Target, a DUF3617 family protein from Alphaproteobacteria: MFGQLRPGTWGIRERGEDRARRVCLRSERDLVQLRHRGQSCRRIVIEDNASAATIQYSCGGSGYGRTSIRRESPDLVQLRTDGFDGGAPFSFEAEGRRVGDCR

Starting minibinder: NKKKIYLRMLKINAKDIEKYDPDISDETIKIEKLAKKVFAGEKSLKKKVKKLAKKLMKKIEKALKKAGEELKIILEFLYMVLKSLVKYLSQ

The predicted pose of the binder on its target:
Amino acid sequence: MFGQLRPGTWGIRERGEDRARRVCLRSERDLVQLRHRGQSCRRIVIEDNASAATIQYSCGGSGYGRTSIRRESPDLVQLRTDGFDGGAPFSFEAEGRRVGDCR
Amino acid sequence: NKKKIYLRMLKINAKDIEKYDPDISDETIKIEKLAKKVFAGEKSLKKKVKKLAKKLMKKIEKALKKAGEELKIILEFLYMVLKSLVKYLSQ
């Protein structure tokens, strides 16, 4: 699935929010670890095919996450992520859309 | 909105663990169903939910000792869900 996404800057809009956050997509963890960005975490692939992926990851004391991503086009994804940022639970959906190059 | 988060996390973990340990999956589903009743107002079930969650946490601790890396990550996530639920119900 991740090889089917165009590299570049992606806008990530959480459901119910007005603004998108920008992320440079360099590797899969940039879309998977939305609440644990920049951390090197252990990961397992629950599912990964041409149109969908589900990744579960562990950052130890910093928390855990499970992200499901469905690809609608090389520039558009729908994602759902659930987990803990430290001890604080999170659960949200978001839309990711490529908006340009990184830089 | 924490109540819905816990119910969802219990459901997705039961699904993920099913192929590795169906007994842990079944117990997770049981806890989800009872927690749903507690959140809907059946507060007398709160103690039972906490007891079952703590019992399942101990079962997971045993399973972690022999789990491979993949199963370990899944079990650790479920363990944190159960721990957080018990803490939430104790407030």

Every structure here, and every gain, loss or unchanged result, was estimated by computation rather than measured.

## Mutant 1: Y6W+R8V

Y6W+R8V gave a large predicted loss against the starting sequence. On binder helix 1, Arg8 had formed a salt bridge with target Asp82 and packed against Arg80, despite their shared charge. The short, neutral valine only grazed both. Trp6 found no steady contact where Tyr6 had brushed target Pro89. The missing salt bridge seemed the likelier cause.

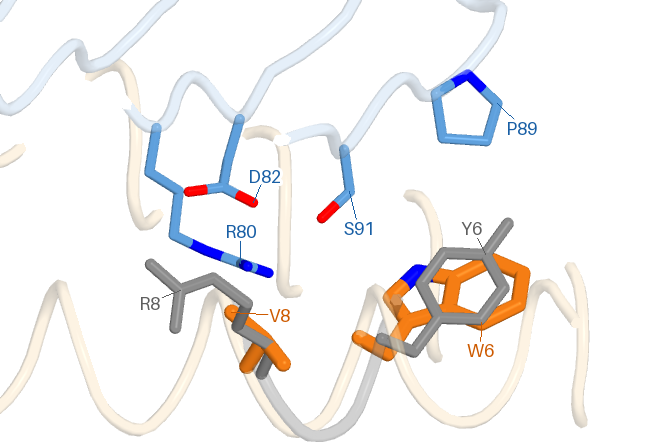
R8V and Y6W beside target Arg80, Asp82 and Pro89, with old side chains in gray, new ones in orange and target residues in blue. These views use one predicted model apiece and draw its polar contacts as dashes; a bond that most other predictions lack is treated as absent in the text.

## Mutant 2: M9I+E70I

A predicted loss followed M9I+E70I. Binder Ile9 covered the same target strand residues as methionine, Asp82, Gly83 and Phe84, and Ile70 on helix 4 still rested on target Ile44. The contacts did not explain the result.

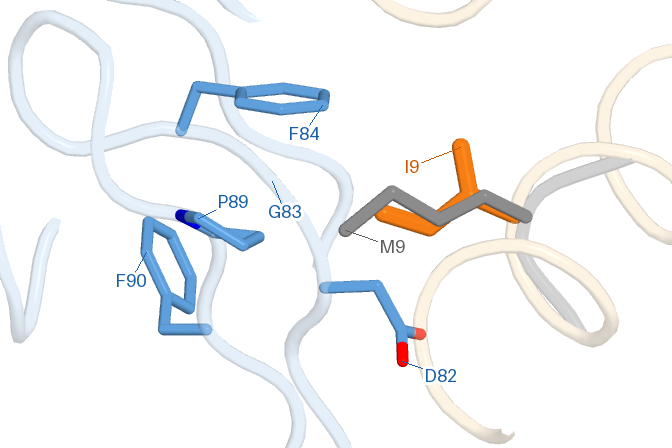
M9I with target Asp82, Gly83, Phe84, Pro89 and Phe90.

## Mutant 3: I12V+D16R+E76Y

With I12V+D16R+E76Y, the predicted loss was large, and the binder could not be placed reliably. In the parent sequence, Ile12 had packed on target Arg66 and Asp82, while Asp16 and Glu76 had formed salt bridges with target Arg66 and Arg42, respectively. Removing both acids and adding a positive charge probably suited this arginine-rich surface poorly.

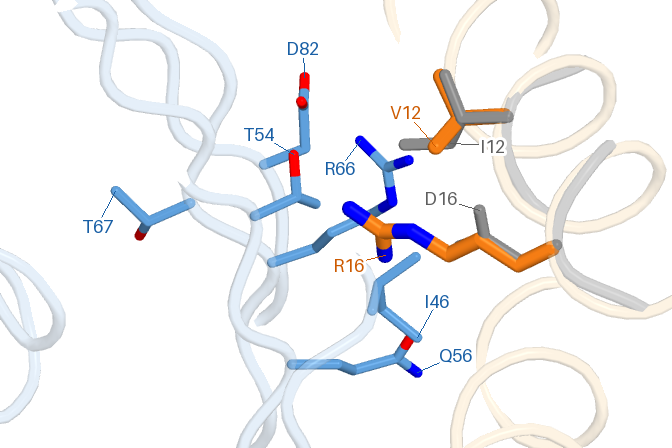
D16R and I12V laid onto the parent pose, near target Gln56, Arg66 and Asp82.

## Mutant 4: D16P+I74H

D16P+I74H produced a large predicted loss. Binder Pro16 gave up the salt bridge to target Arg66, and proline may also have distorted helix 1. On helix 4, Ile74 had packed against target Ile44 and Ile46; histidine kept only Ile46. New hydrogen bonds to Arg66, from His74 and the backbone of binder Ile12, apparently did not compensate.

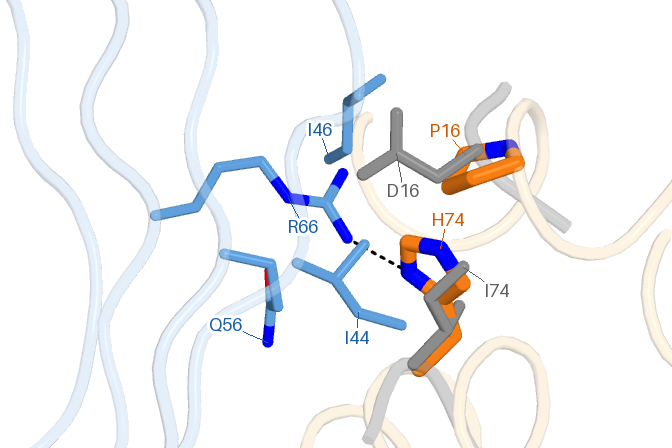
I74H and D16P with target Ile44, Ile46, Gln56 and Arg66.

## Mutant 5: R8L+E76Y

The pair R8L+E76Y came out as a large predicted loss. Binder Leu8 only skimmed target Arg80, Asp82 and Ser91. Tyr76 stayed against target Tyr64 but lacked glutamate's attraction to Arg42, and neighbouring binder Phe77 lost contact with target Phe84. Each helix had given up a salt bridge, which plausibly cost more than the greasier side chains could supply.

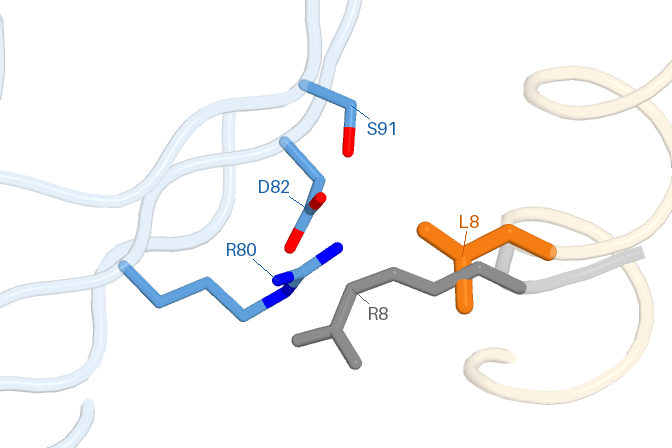
R8L facing target Arg80, Asp82 and Ser91.

## Mutant 6: I5Q+M9H

For I5Q+M9H, the result was a large predicted loss. Binder Gln5 reached target Pro89 and Phe90 as well as Ser91, isoleucine's partner. His9 kept methionine's contacts and added a hydrogen bond to the backbone of target Gly83, while binder Ile73 slipped off target Gln56. Polar groups shed water at a cost, which may have gone unrepaid on this largely hydrophobic patch.

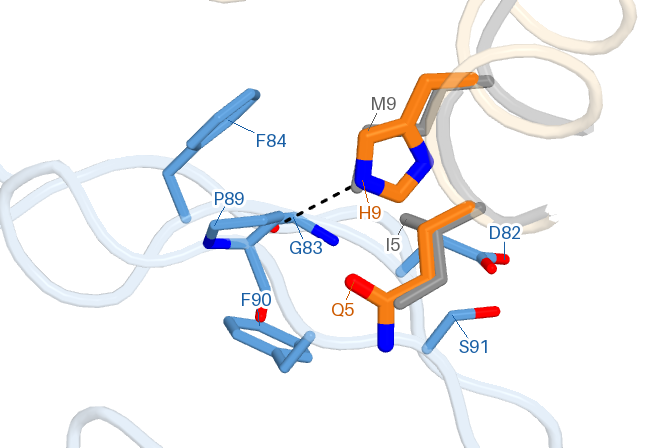
M9H and I5Q over target Gly83, Phe84, Pro89 and Phe90.

## Mutant 7: K72D+I73D

K72D+I73D led to a large predicted loss. Binder Asp72 removed a positive charge near target Arg42, and Asp73 formed a salt bridge with that arginine. However, Ile73 had packed across target Arg42, Arg43, Ile44 and Gln56, and aspartate retained only the packing on Ile44. The pose shifted, drawing binder Met9 off target Gly83 and Phe84. Charge pairing seemed a poor substitute for hydrophobic coverage here.

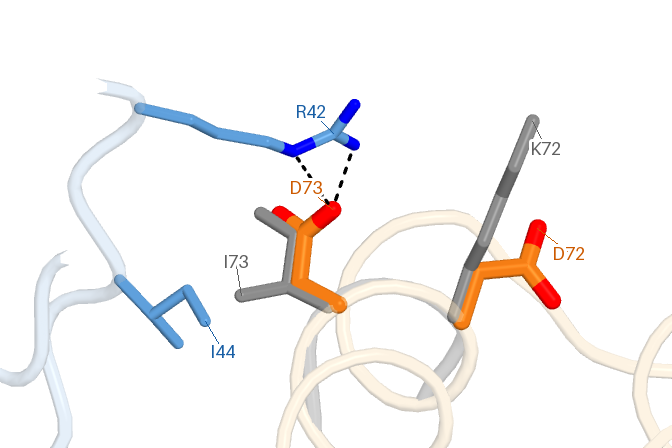
I73D and K72D by target Arg42 and Ile44, with the old binder laid onto the new pose.

## Mutant 8: M9F+K54R+F77Y

M9F+K54R+F77Y brought a predicted gain and became the parent sequence. Binder Phe9 kept methionine's partners and extended to target Pro89. Tyr77 retained phenylalanine's packing, added target Gly65, and hydrogen-bonded to the backbone of Asp82 and Gly83. Glycines leave a strand's surface open, which may have suited both rings. Position 54, on helix 3, had no steady target contact before or after. No edit could be credited individually.

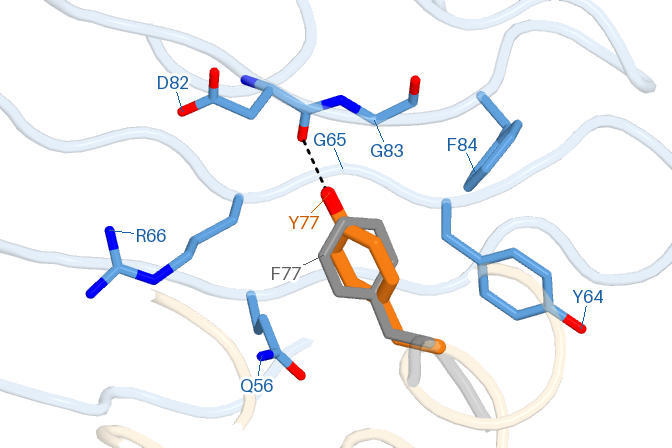
F77Y among target Gln56, Tyr64, Gly65, Arg66, Asp82, Gly83 and Phe84.

## Mutant 9: R8Q+E76Q

R8Q+E76Q resulted in a large predicted loss, with no dependable pose. Glutamine preserved polarity and much of the length at both binder positions, but could not reproduce the salt bridges from Arg8 to target Asp82 and from Glu76 to target Arg42. This suggested that charge itself mattered at one or both sites.

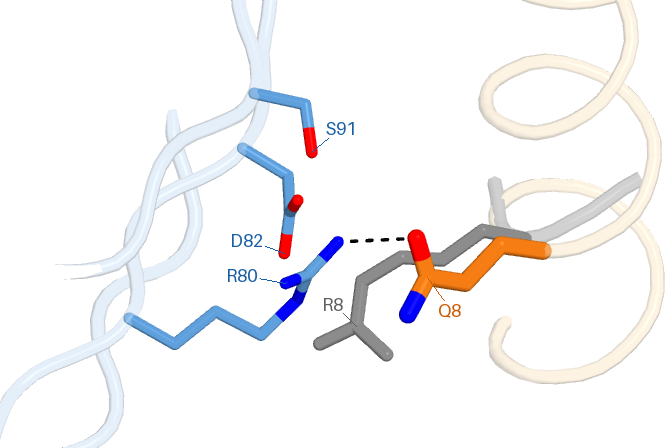
R8Q near target Arg80, Asp82 and Ser91.

## Mutant 10: F9Y+I12Y+I74A

A large predicted loss came with F9Y+I12Y+I74A. Binder Tyr9 hydrogen-bonded to the backbone of target Gly83 and Phe90 but left Pro89, and Ala74 no longer reached target Ile44. Tyr12 kept isoleucine's partners, target Arg66 and Asp82, yet binder Arg8 lost its salt bridge to Asp82. The bulkier ring one helical turn away may have crowded it out.

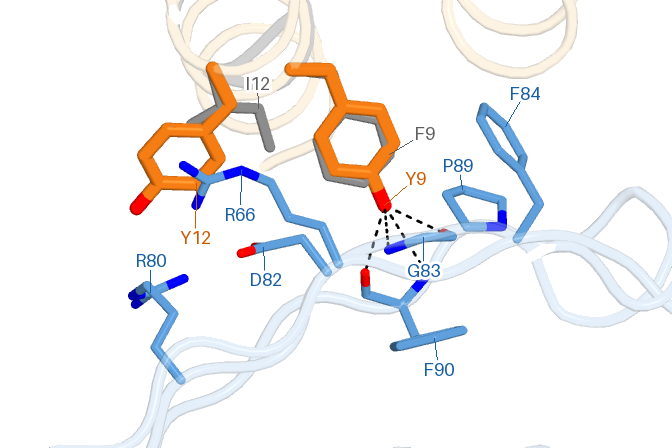
F9Y and I12Y with target Arg66, Asp82, Gly83, Phe84 and Phe90.

## Mutant 11: Y20N+E69L

Y20N+E69L registered a predicted loss. Binder Leu69 packed against target Arg42 where glutamate had formed a salt bridge, and Asn20 gave up tyrosine's light touch on target Ile44. Binder Ile73 also lost contact with target Arg43. Arg42 may have preferred an acidic partner, although the edits were not separated.

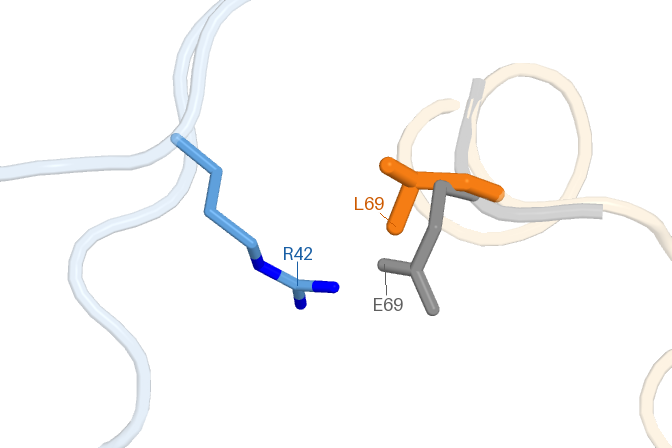
E69L next to target Arg42.

## Mutant 12: D16N+Y77F+M80Q

D16N+Y77F+M80Q left the prediction essentially unchanged, and the parent sequence was kept. Binder Asn16 hydrogen-bonded to target Gln56 and Arg66 without aspartate's salt bridge. Phe77 lost tyrosine's backbone hydrogen bonds and some packing, while Gln80 lay on target Tyr64 and Phe84 as methionine had. Binder Glu76 gained a hydrogen bond to target Ser58. Opposing effects may have cancelled.

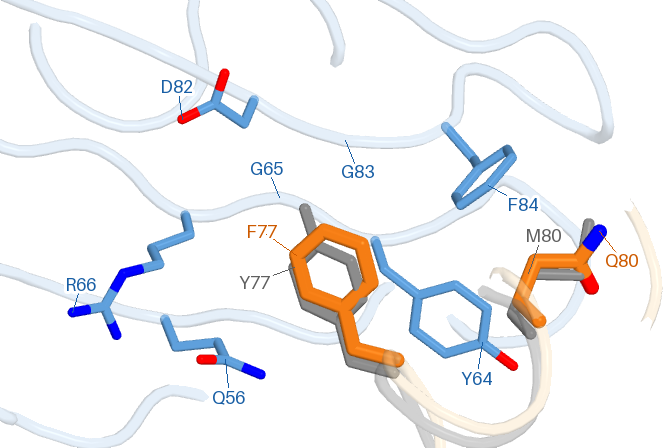
Y77F and M80Q with target Gln56, Tyr64, Gly83 and Phe84.

## Mutant 13: D16E+I74R

The outcome of D16E+I74R was a predicted loss. Although still acidic, binder Glu16 kept only the packing on target Ile46, losing aspartate's bonds to Gln56 and Arg66. Arg74 merely brushed target Ile44, which isoleucine had packed against. The pose shifted, and binder Arg8 lost its packing on target Arg80 and Asp82. The longer side chains probably fitted this region less well.

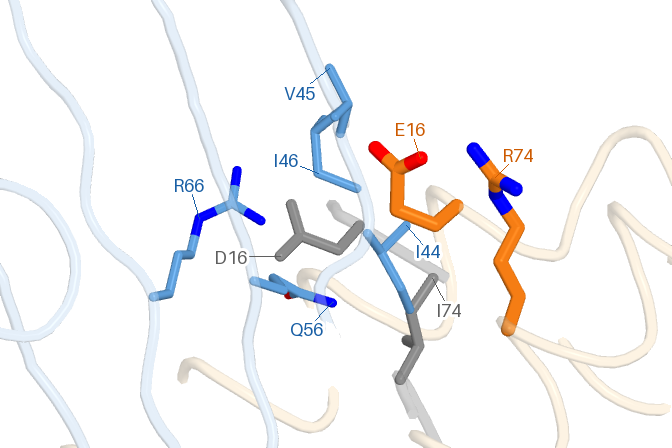
D16E and I74R around target Ile44, Ile46, Gln56 and Arg66.

## Mutant 14: I5M+S84A

I5M+S84A yielded a predicted gain, and both edits were carried forward. Binder Met5 spread from target Ser91 onto Pro89 and Phe90, as glutamine had in mutant 6, but with a nonpolar side chain. Binder Ala84 kept serine's contact with target Phe84 and may have favored the helix. Binder Lys2 and Tyr6 settled onto target Pro89, and Tyr6 also onto Phe84, although Val81 loosened from that ring. Better hydrophobic coverage was a plausible explanation.

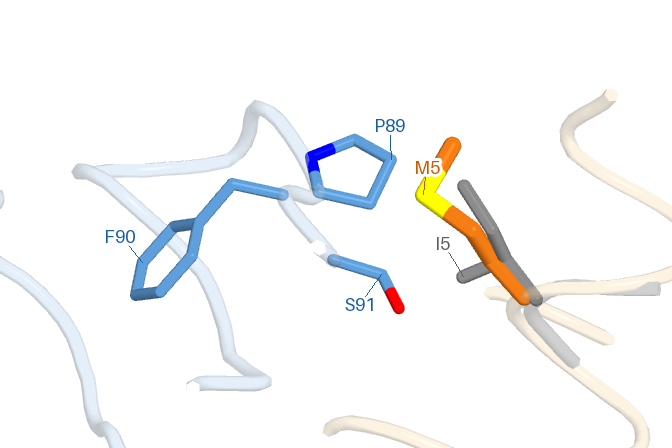
I5M against target Pro89, Phe90 and Ser91.

## Mutant 15: D16S+M80Q

With D16S+M80Q came a predicted gain, making this the parent sequence. Binder Ser16 traded aspartate's salt bridge and packing for hydrogen bonds to target Gln56 and Arg66. Gln80 stayed on target Tyr64 and Phe84 and hydrogen-bonded to the backbone of Gly86, in a loop. Binder Tyr20 packed on target Ile44, and Glu76 bonded to target Ser58. Together with mutant 12, this suggested that position 16 did not need a charge.

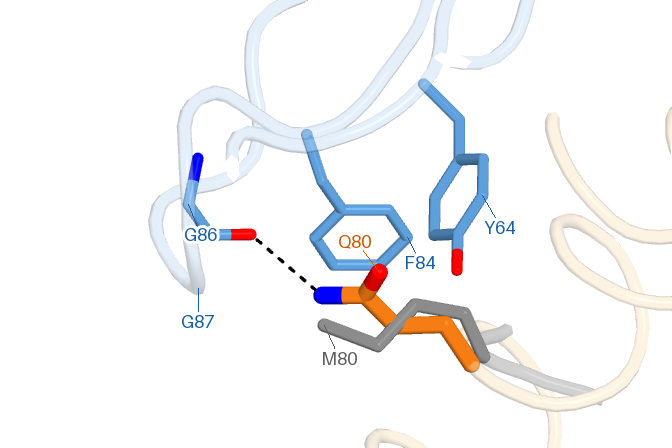
M80Q beside target Tyr64, Phe84, Gly86 and Gly87.

## Mutant 16: I73Q+E76T+Q80W

I73Q+E76T+Q80W showed a large predicted loss. Binder Ile73 had spanned target Arg42 to Ile44 and Gln56 to Ser58, whereas glutamine touched only Ile44 and Ser58. Thr76 lost the bonds to target Arg42 and Ser58, and Trp80 lost target Phe84 and Gly86; both kept only Tyr64. All three edits thinned the contacts of helix 4, so any could have contributed.

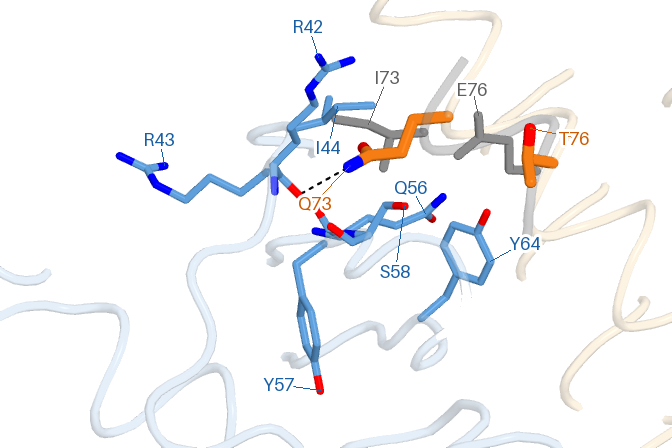
I73Q and E76T with target Arg42, Ile44, Gln56, Ser58 and Tyr64.

## Mutant 17: R8G+E76D

The predicted loss from R8G+E76D was large. Binder Gly8 had no side chain to offer target Arg80 or Asp82. Asp76 kept its charge and its packing on target Tyr64 but no longer bonded to Arg42 or Ser58, presumably because it was shorter than glutamate. Reach appeared to matter at position 76, although glycine could also have caused the loss.

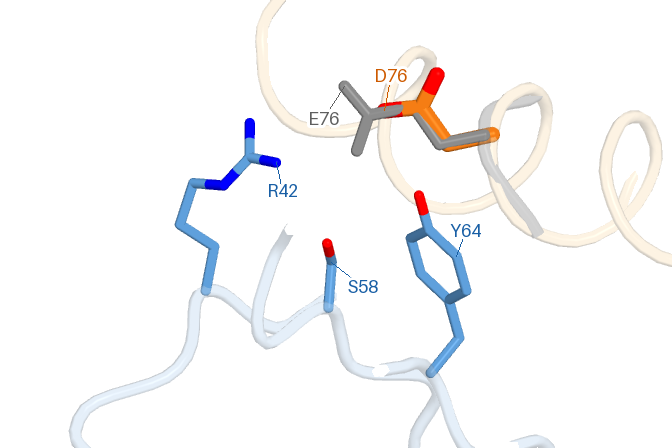
E76D near target Arg42, Ser58 and Tyr64.

## Mutant 18: Q80N+V81S

Q80N+V81S gave a predicted loss. Binder Asn80 hydrogen-bonded to target Tyr64 but no longer reached Phe84 or the Gly86 backbone. Ser81, like valine, only grazed target Phe84. The shorter reach at position 80 was a likely cause, and both new residues also tend to support helices poorly.

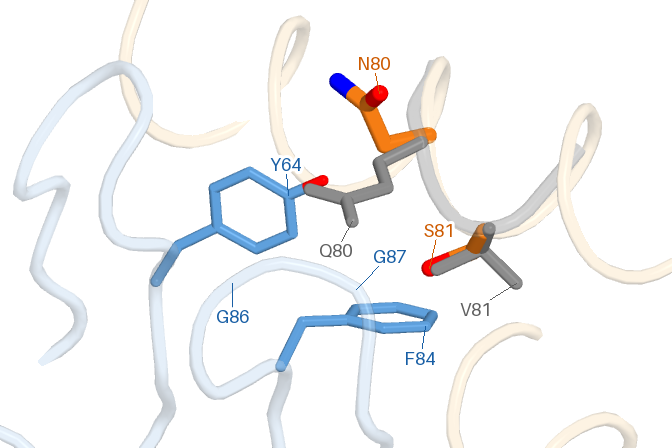
Q80N and V81S with target Tyr64, Phe84, Gly86 and Gly87.

## Final sequence and target preferences

Mutant 15 was the best overall, with a confidently modelled interface and a large predicted gain over the start. It carried I5M+M9F+D16S+K54R+F77Y+M80Q+S84A.

Final minibinder: NKKKMYLRFLKINAKSIEKYDPDISDETIKIEKLAKKVFAGEKSLKKKVKKLARKLMKKIEKALKKAGEELKIILEYLYQVLKALVKYLSQ

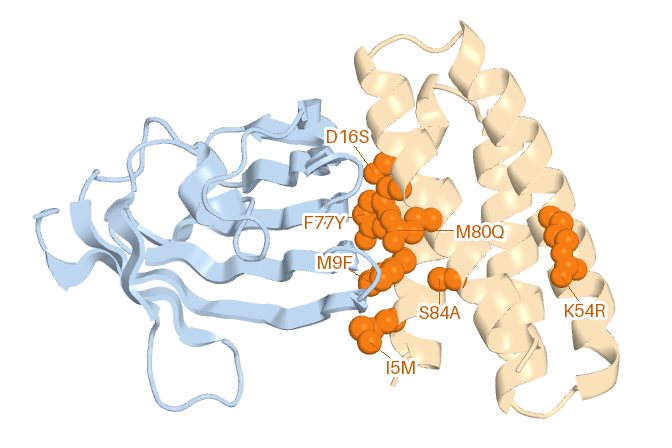
The final complex, with the target in pale blue, the binder in pale orange and side chains that differ from the start as orange spheres.

The predictions favored binder helices 1 and 4 lying across the target's strands, with a hydrophobic centre flanked by salt bridges. Because edits always came in groups, the preferences at single positions remained inferences.

On helix 1, the favored residues were nonpolar Met5 and Phe9 over the target's Phe84, Pro89 and Phe90 patch, and compact Ile12 against target Arg66 and Asp82. Arg8 supplied a long, positive partner for Asp82, and a small hydrogen-bonding residue such as Ser16 suited target Gln56 and Arg66.

On helix 4, the predictions favored Glu69 and Glu76 for target Arg42, and hydrophobic Ile73 and Ile74 around target Ile44. An aromatic residue at 77 covered target Gly83 and Phe84, with tyrosine adding backbone hydrogen bonds. Gln80 was long enough to reach the target's Gly86 loop, and little Ala84 sat against target Phe84.

Every mutant that replaced binder Arg8 or Glu76 showed a large predicted loss, though neither was changed alone. The predictions also argued against polar residues at binder positions 5, 9, 73 and 74, against proline or long charged side chains at 16, and against adding hydrogen bonds at the expense of existing packing.